Redesigning a minibinder for a GCN5-like N-acetyltransferase

The target is a GCN5-like N-acetyltransferase from Hymenobacter.

Target sequence: MSAPAIQLVPLQLDQAAIFHRWIQDPEVVLYSLNAFQQMDSLAKVTQWLSATLADTRSLNLGVYLAETRELIGHAGISGMSTANQAGEYFILLGEKRYWGQGIATEVTRQVVARGFAELGLNRIMLTVSEPNQGGVKAYQRARFQLEGRLRQACFRNGAFHDKLVMSVLREEWRDR

Starting minibinder: SLKDKFKLKSINGKPPTEAQQEDLKEALEIILEHVKAENGDSDDDISDSTYRKFMKELKAIAKFVKEEGYEIVEVD

Computed backbone of the complex, before any changes:
Amino acid sequence: MSAPAIQLVPLQLDQAAIFHRWIQDPEVVLYSLNAFQQMDSLAKVTQWLSATLADTRSLNLGVYLAETRELIGHAGISGMSTANQAGEYFILLGEKRYWGQGIATEVTRQVVARGFAELGLNRIMLTVSEPNQGGVKAYQRARFQLEGRLRQACFRNGAFHDKLVMSVLREEWRDR
Amino acid sequence: SLKDKFKLKSINGKPPTEAQQEDLKEALEIILEHVKAENGDSDDDISDSTYRKFMKELKAIAKFVKEEGYEIVEVD
């Protein structure tokens, strides 16, 4: 079964309430950035979204179902360096009913393609907690390759875990 | 202030706590400051453009958060 069609378009500030609901769900944020786990109020989420929309050094897009226009997550590239032509990929799918349908892989492919074609990037990297094997597999399907390991770089579920460093290069993307 | 003209009436049919009221007020202030920055306003004397854009955002927020169980009303 193919993934549902998605559309990547900018977020809007009034969507802070949706992000607030997603972030309060422990399954949604299990392997997310620590910053999201500390956003326990509508005001904190609103501040994050306001700053994100104003940040000209990042790409942050809403993930919408194309047919219904429902917002189901966000994805993008942050920390972009003009000098190094590089950035860091991120994704969160906040609507759990759409997990396991290949959406994360398809979104990753579209964002990476935009990063190389439109943003002048040569390298896109990410980090992923090793226990998040679903994420690791989705990134591998989107042609990310393991390049390193950050020893005990995250603390989740009462234990320290490694973070994997994965990346994809523009030259590799052309042969997709 | 425009942020003080609105409050939560309820969340999921229940009265909001004082902390939830303060959370809303802080969120509305952040939205107002965001709109002011987009329009180039820099003081308490906001332009008609900023006022209209804030009211448009507030109406969209009120509709949207109602679907999430929040009920926002104007304070007399």

Nothing here has been tested in a lab: all structures and effects on binding are a model's predictions.

1. What happens when binder Asp23 changes to Asn? The aspartate rests against target Ser41 and Leu42 and hydrogen-bonds to the backbone of Leu42 and Ala43. The mutant ranks far worse, so the starting sequence remains the working design. The model cannot place it reliably. Those target residues begin a helix, where exposed backbone NH groups probably favor a negative charge over a neutral amide.

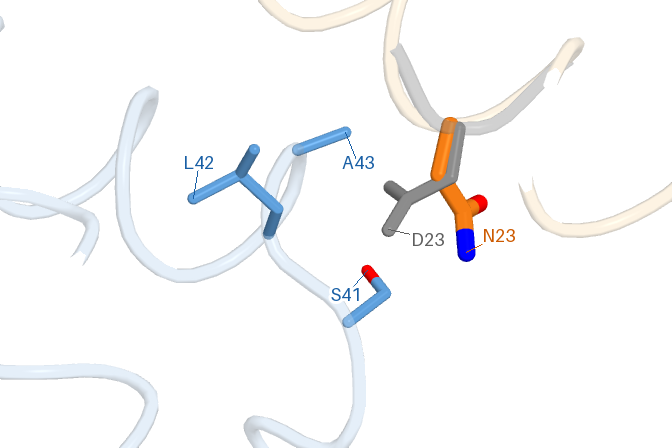
Asp23 to Asn, overlaid on the earlier pose, with the old side chain gray, the new one orange, and target Ser41, Leu42 and Ala43 blue. Only one of the repeated predictions is pictured each time, with dashes for its possible hydrogen bonds; the description keeps to bonds found in a majority of the models.

2. What about Ala27 to Ser, in the binder's first helix? The alanine touches target Leu42 and Ala43. Predicted binding is about the same, and the change is not kept. Serine retains Leu42 and trades the Ala43 contact for a hydrogen bond to target Thr46, apparently an even exchange.

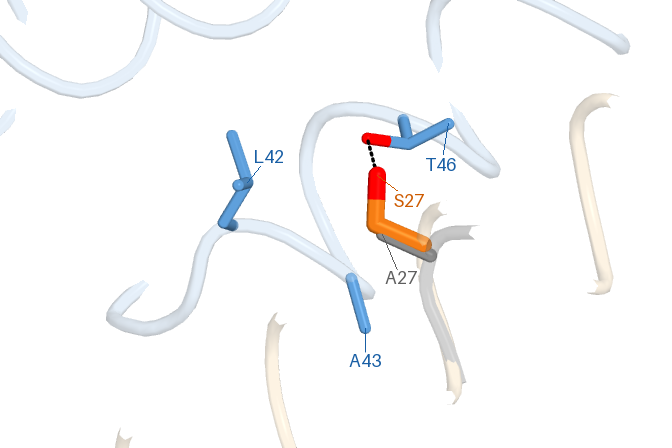
Ala27 to Ser, beside target Leu42, Ala43 and Thr46.

3. Does reversing a charge, Lys14 to Glu, matter? This binder loop residue has no lasting contact with the target. The ranking hardly moves, and lysine stays. Glutamate finds no regular partner either, which likely explains the result.

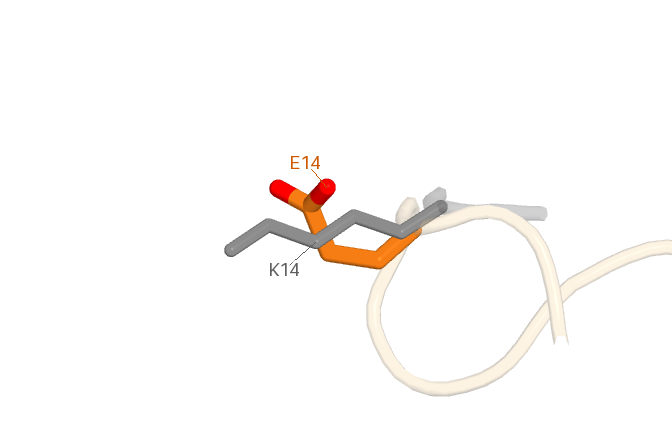
Lys14 to Glu, with no target residue close enough to show.

4. How does Glu68 to Asp fare, in the binder's second helix? The glutamate lies against target Arg21 and forms a salt bridge with it. This mutant is a far better predicted binder and becomes the working design. Aspartate keeps the bridge without the packing, and binder Glu57 gains a hydrogen bond to the backbone of target Asp14. The shorter acid may let the helix settle more favorably.

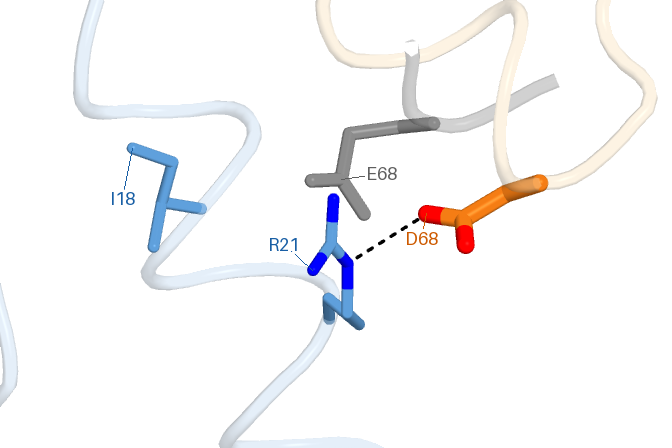
Glu68 to Asp, near target Ile18 and Arg21.

5. What comes of combining Ala37 to Lys, Glu57 to Thr and Ile61 to Val? Ala37 has no stable target contact. Ile61 touches target Asp14, while Glu57 bonds to its backbone and brings a like charge close. The mutant ranks better, and all three changes carry forward. Thr57 sits against Asp14, Val61 grazes target Ala17 and Leu42, Lys37 stays unengaged, and binder Asp68 loses its salt bridge. Relief of charge repulsion is plausible, though no change is tested alone.

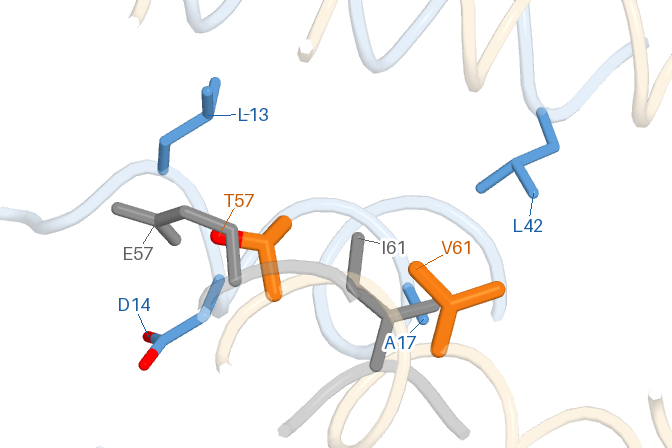
Glu57 to Thr and Ile61 to Val, with target Leu13, Asp14, Ala17 and Leu42.

6. What does Lys14 to Glu do in this new background? The binder's lysine still lacks a consistent target partner. Predicted binding is essentially unchanged, as is the working design. Glutamate also stays out of the interface, suggesting that charge matters little here.

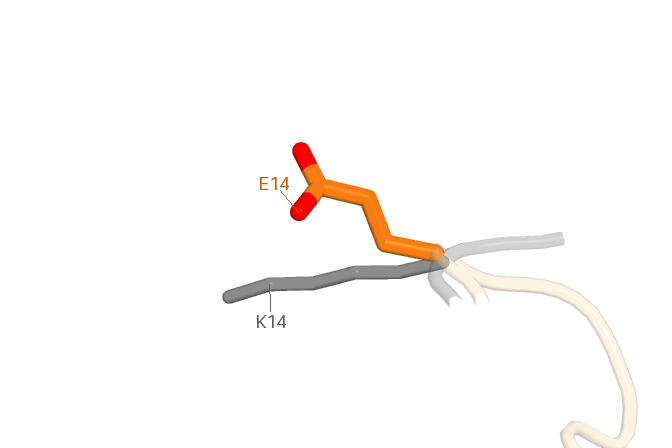
Lys14 to Glu, with no target residue in range.

7. What if Asp23 to Ser is paired with Ala27 to Lys? Both original binder residues meet target Leu42 and Ala43, the aspartate through hydrogen bonds to their backbone. The pair is predicted to impair binding severely and is dropped. No dependable bound arrangement emerges. Losing the acid, crowding a small site with lysine, or both could be responsible.

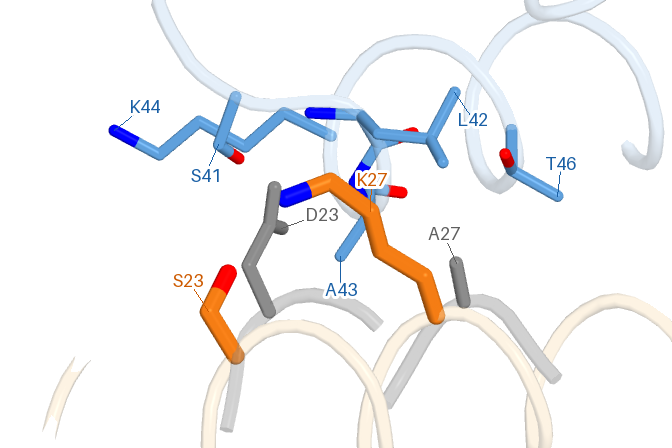
Asp23 to Ser and Ala27 to Lys, overlaid on the earlier pose by target Ser41, Leu42, Ala43, Lys44 and Thr46.

8. How does Asp23 to Glu, a longer side chain of the same charge, compare? Aspartate bonds to the backbone of target Leu42 and Ala43. The mutant is a far poorer predicted binder and is set aside. Glutamate touches only target Ser41 and loses those bonds, although binder Asp68 regains its salt bridge and Val61 reaches target Asp14. The extra length probably puts the carboxylate out of position.

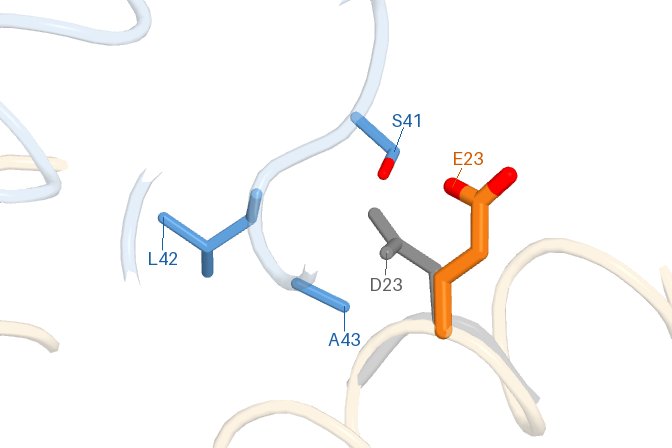
Asp23 to Glu, facing target Ser41, Leu42 and Ala43.

9. What is the effect of Val61 to Phe? The binder's valine only brushes target Ala17 and Leu42. The two designs rank about level, so valine stays. The ring contacts target Asp14 and Leu42, while binder Phe64 leaves target Arg21 and picks up Asp14 and Gln15. The added bulk seems to redistribute packing without a net gain.

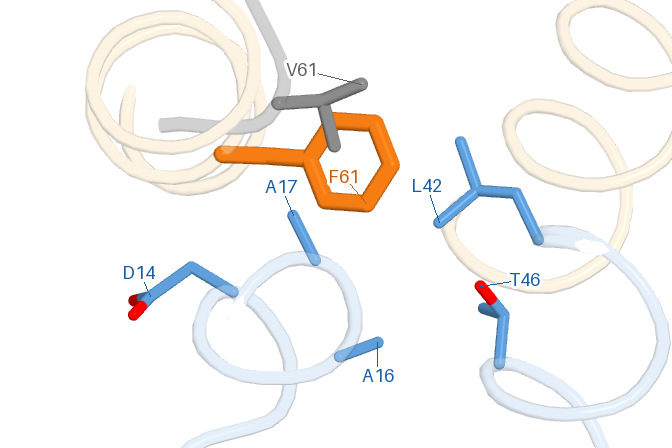
Val61 to Phe, among target Asp14, Ala16, Ala17, Leu42 and Thr46.

10. And Asp23 to Leu? The binder's aspartate hydrogen-bonds to the start of the target helix at Leu42 and Ala43. Leucine ranks far worse and is not adopted. The model is unsure where this mutant sits, plausibly because a hydrocarbon side chain cannot accept hydrogen bonds.

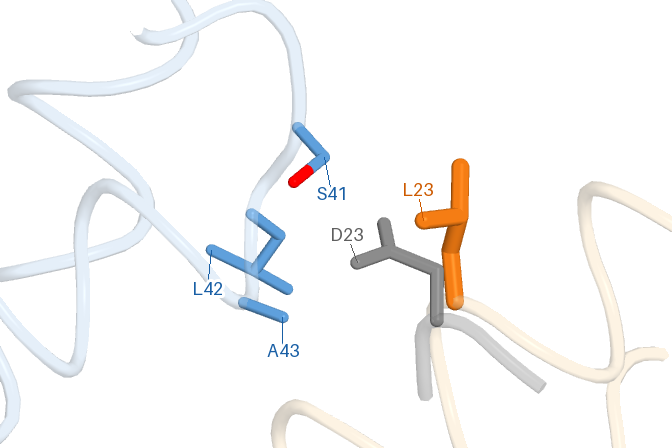
Asp23 to Leu, with target Ser41, Leu42 and Ala43.

11. What do Ile30 to Ser and Phe64 to Thr do together? Ile30 lies against target Ala43, Thr46 and Gln47, and Phe64 against target Ala17, Ile18 and Arg21. The changes are predicted to improve binding, and both enter the working design. Ser30 touches only Thr46. Thr64 keeps Ala17 and Ile18, and its backbone hydrogen-bonds to Arg21. Binder Val61 and Asp68 gain packing with target Asp14 and Arg21, respectively, while binder Ile31 loses Thr46. Smaller side chains may let the helices reseat, but neither change can be credited separately.

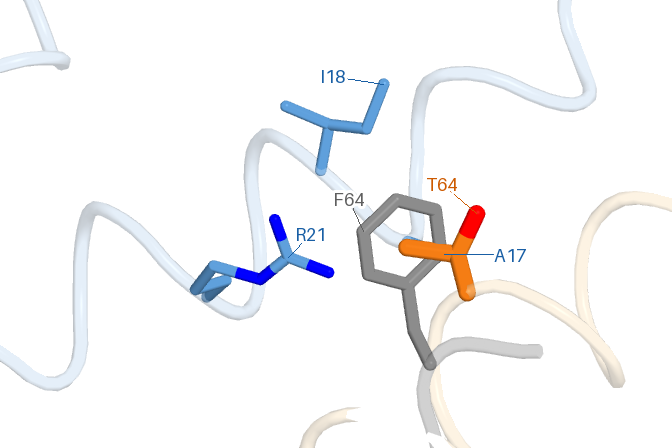
Phe64 to Thr, beside target Ala17, Ile18 and Arg21.

12. How does Asp23 to Glu behave now? The binder's aspartate hydrogen-bonds to target Ser41 as well as the Leu42 and Ala43 backbone. The mutant ranks worse, so aspartate remains. Glutamate still touches Ser41 but makes none of these bonds, again suggesting that reach matters alongside charge.

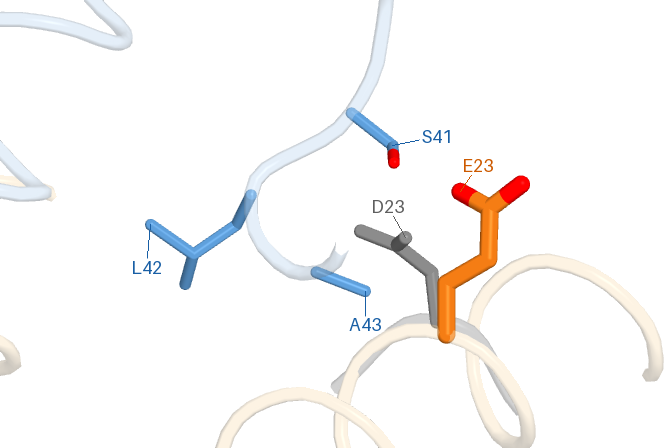
Asp23 to Glu, next to target Ser41, Leu42 and Ala43.

13. What follows from Asp23 to Thr, His34 to Ala and Glu67 to Pro? Asp23 bonds to target Ser41, Leu42 and Ala43. His34 nestles among target Leu13, Ser50 and Leu53, hydrogen-bonding to Ser50, and Glu67 forms a salt bridge with target Arg21. The result is a far poorer predicted binder, which is discarded. Its placement is uncertain. The changes remove polar partners, and proline may distort the binder's helix, but their effects cannot be separated.

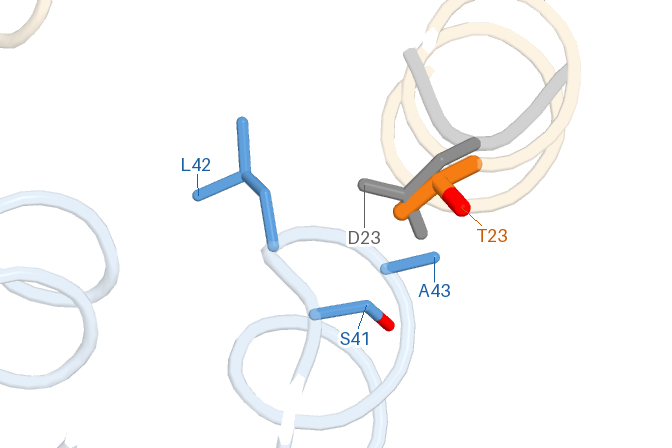
Asp23 to Thr, overlaid on the earlier pose by target Ser41, Leu42 and Ala43.

14. Where does Val61 to Phe with Glu67 to Ile land? Val61 contacts target Asp14 and Ala17, and Glu67 pairs with target Arg21. The mutant ranks worse and is left behind. Phe61 meets target Asp14 and Leu42, Ile67 only skims Arg21, and binder Thr64 loses its bond to that arginine. The lost salt bridge is a reasonable suspect, though Phe61 was neutral only in an earlier background.

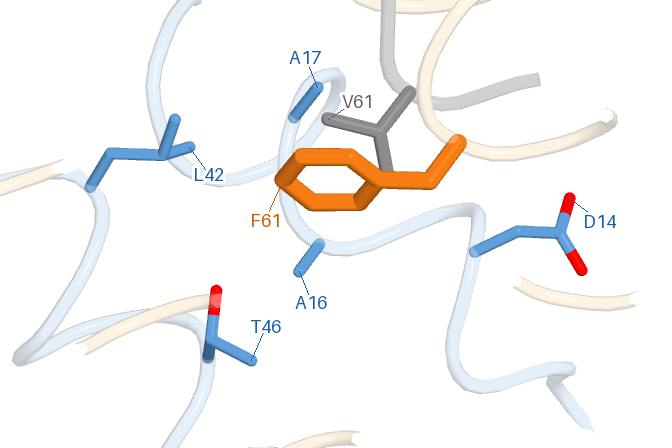
Val61 to Phe, near target Asp14, Ala16, Ala17, Leu42 and Thr46.

15. What about Asp23 to Glu, Leu24 to Phe and Glu67 to Leu? Asp23 bonds to the start of the target helix, Leu24 lightly contacts target Leu42, and Glu67 pairs with target Arg21. Together the changes are predicted to impair binding greatly, and none is kept. The model finds no convincing complex. Glu23 ranks worse on its own and probably contributes here too.

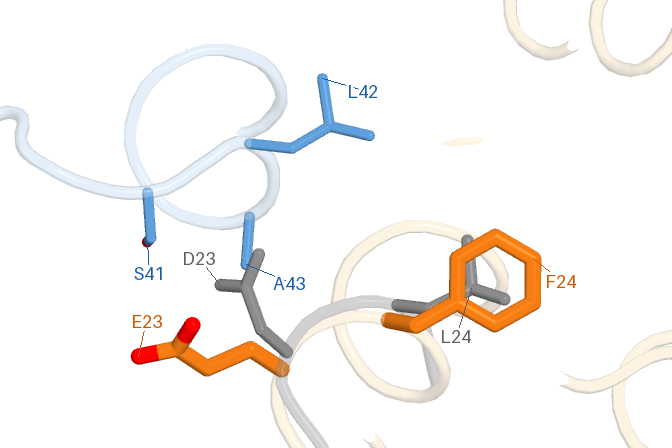
Asp23 to Glu and Leu24 to Phe, with target Ser41, Leu42 and Ala43.

16. How does Val61 to Tyr turn out? The binder's valine sits against target Asp14 and Ala17. Tyrosine ranks far worse, leaving the working design as it is. It touches the same residues, but binder Thr57 loses target Leu13 and binder Thr64 loses its bond to target Arg21. Bulk may shift the helix. Since phenylalanine was tolerated earlier, the hydroxyl or the altered background may matter; the contacts do not settle this.

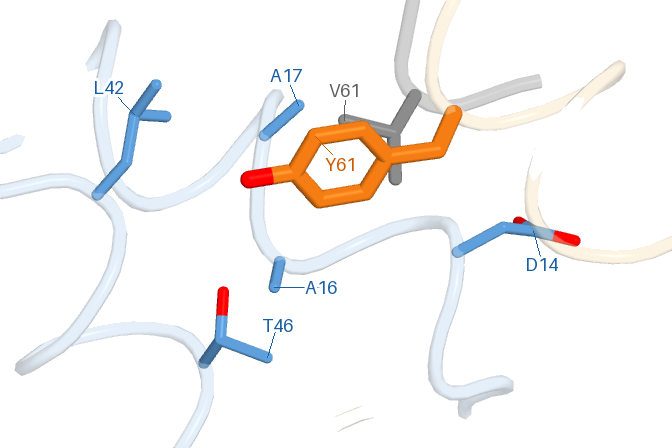
Val61 to Tyr, among target Asp14, Ala16, Ala17, Leu42 and Thr46.

17. What does Val65 to Ala do? This valine in the binder's second helix rests on target Ala17. The mutant is a far poorer predicted binder, and valine is retained. Alanine scarcely reaches Ala17, binder Tyr70 loses target His20, and the bond from binder Thr64 to target Arg21 disappears. Valine's branches probably fill space that supports these neighboring contacts.

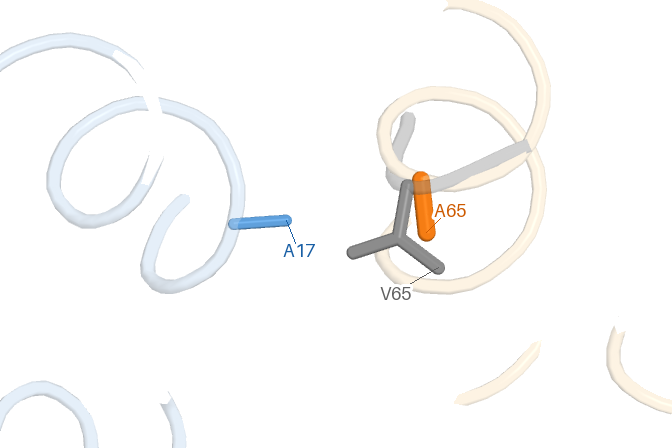
Val65 to Ala, opposite target Ala17.

The best design overall is mutant 11, which ranks far better than the start and has a confidently predicted interface. It carries Ile30 to Ser, Ala37 to Lys, Glu57 to Thr, Ile61 to Val, Phe64 to Thr and Glu68 to Asp.

Final sequence: SLKDKFKLKSINGKPPTEAQQEDLKEALESILEHVKKENGDSDDDISDSTYRKFMKTLKAVAKTVKEDGYEIVEVD

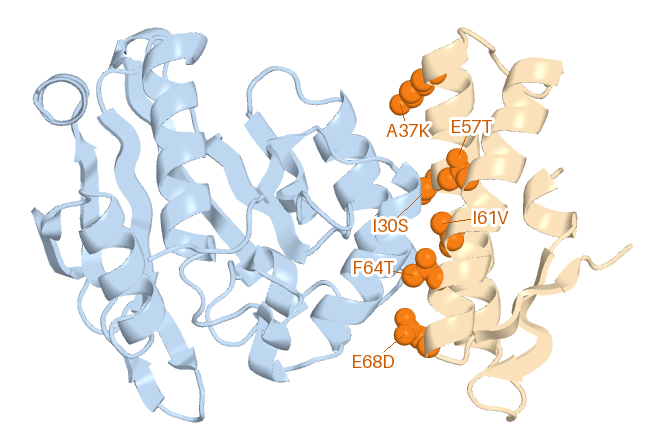
The final complex, with the target pale blue, the binder pale orange and the changed side chains as orange spheres.

The predictions favor, above all, aspartate at binder position 23, where its charge and length appear to suit target Ser41 and the Leu42 and Ala43 backbone. Along the same binder helix, they accept a small alanine or serine at 27 and serine at 30. Binder Ile31 and His34 cover target Leu13, with the histidine also bonding to target Ser50, though neither is tested alone.

On the binder's second helix, they favor compact, uncharged residues facing target Asp14, Ala17 and Ile18: Thr57, Val61 and Thr64, each introduced alongside other changes, and the original Val65. Binder Glu67 and Asp68 supply acids for target Arg21, with the shorter acid strongly preferred at 68. The predictions argue against replacing Asp23, shrinking Val65 or putting tyrosine at 61 and, more tentatively, against a hydrophobic residue at 67 or an acid beside target Asp14.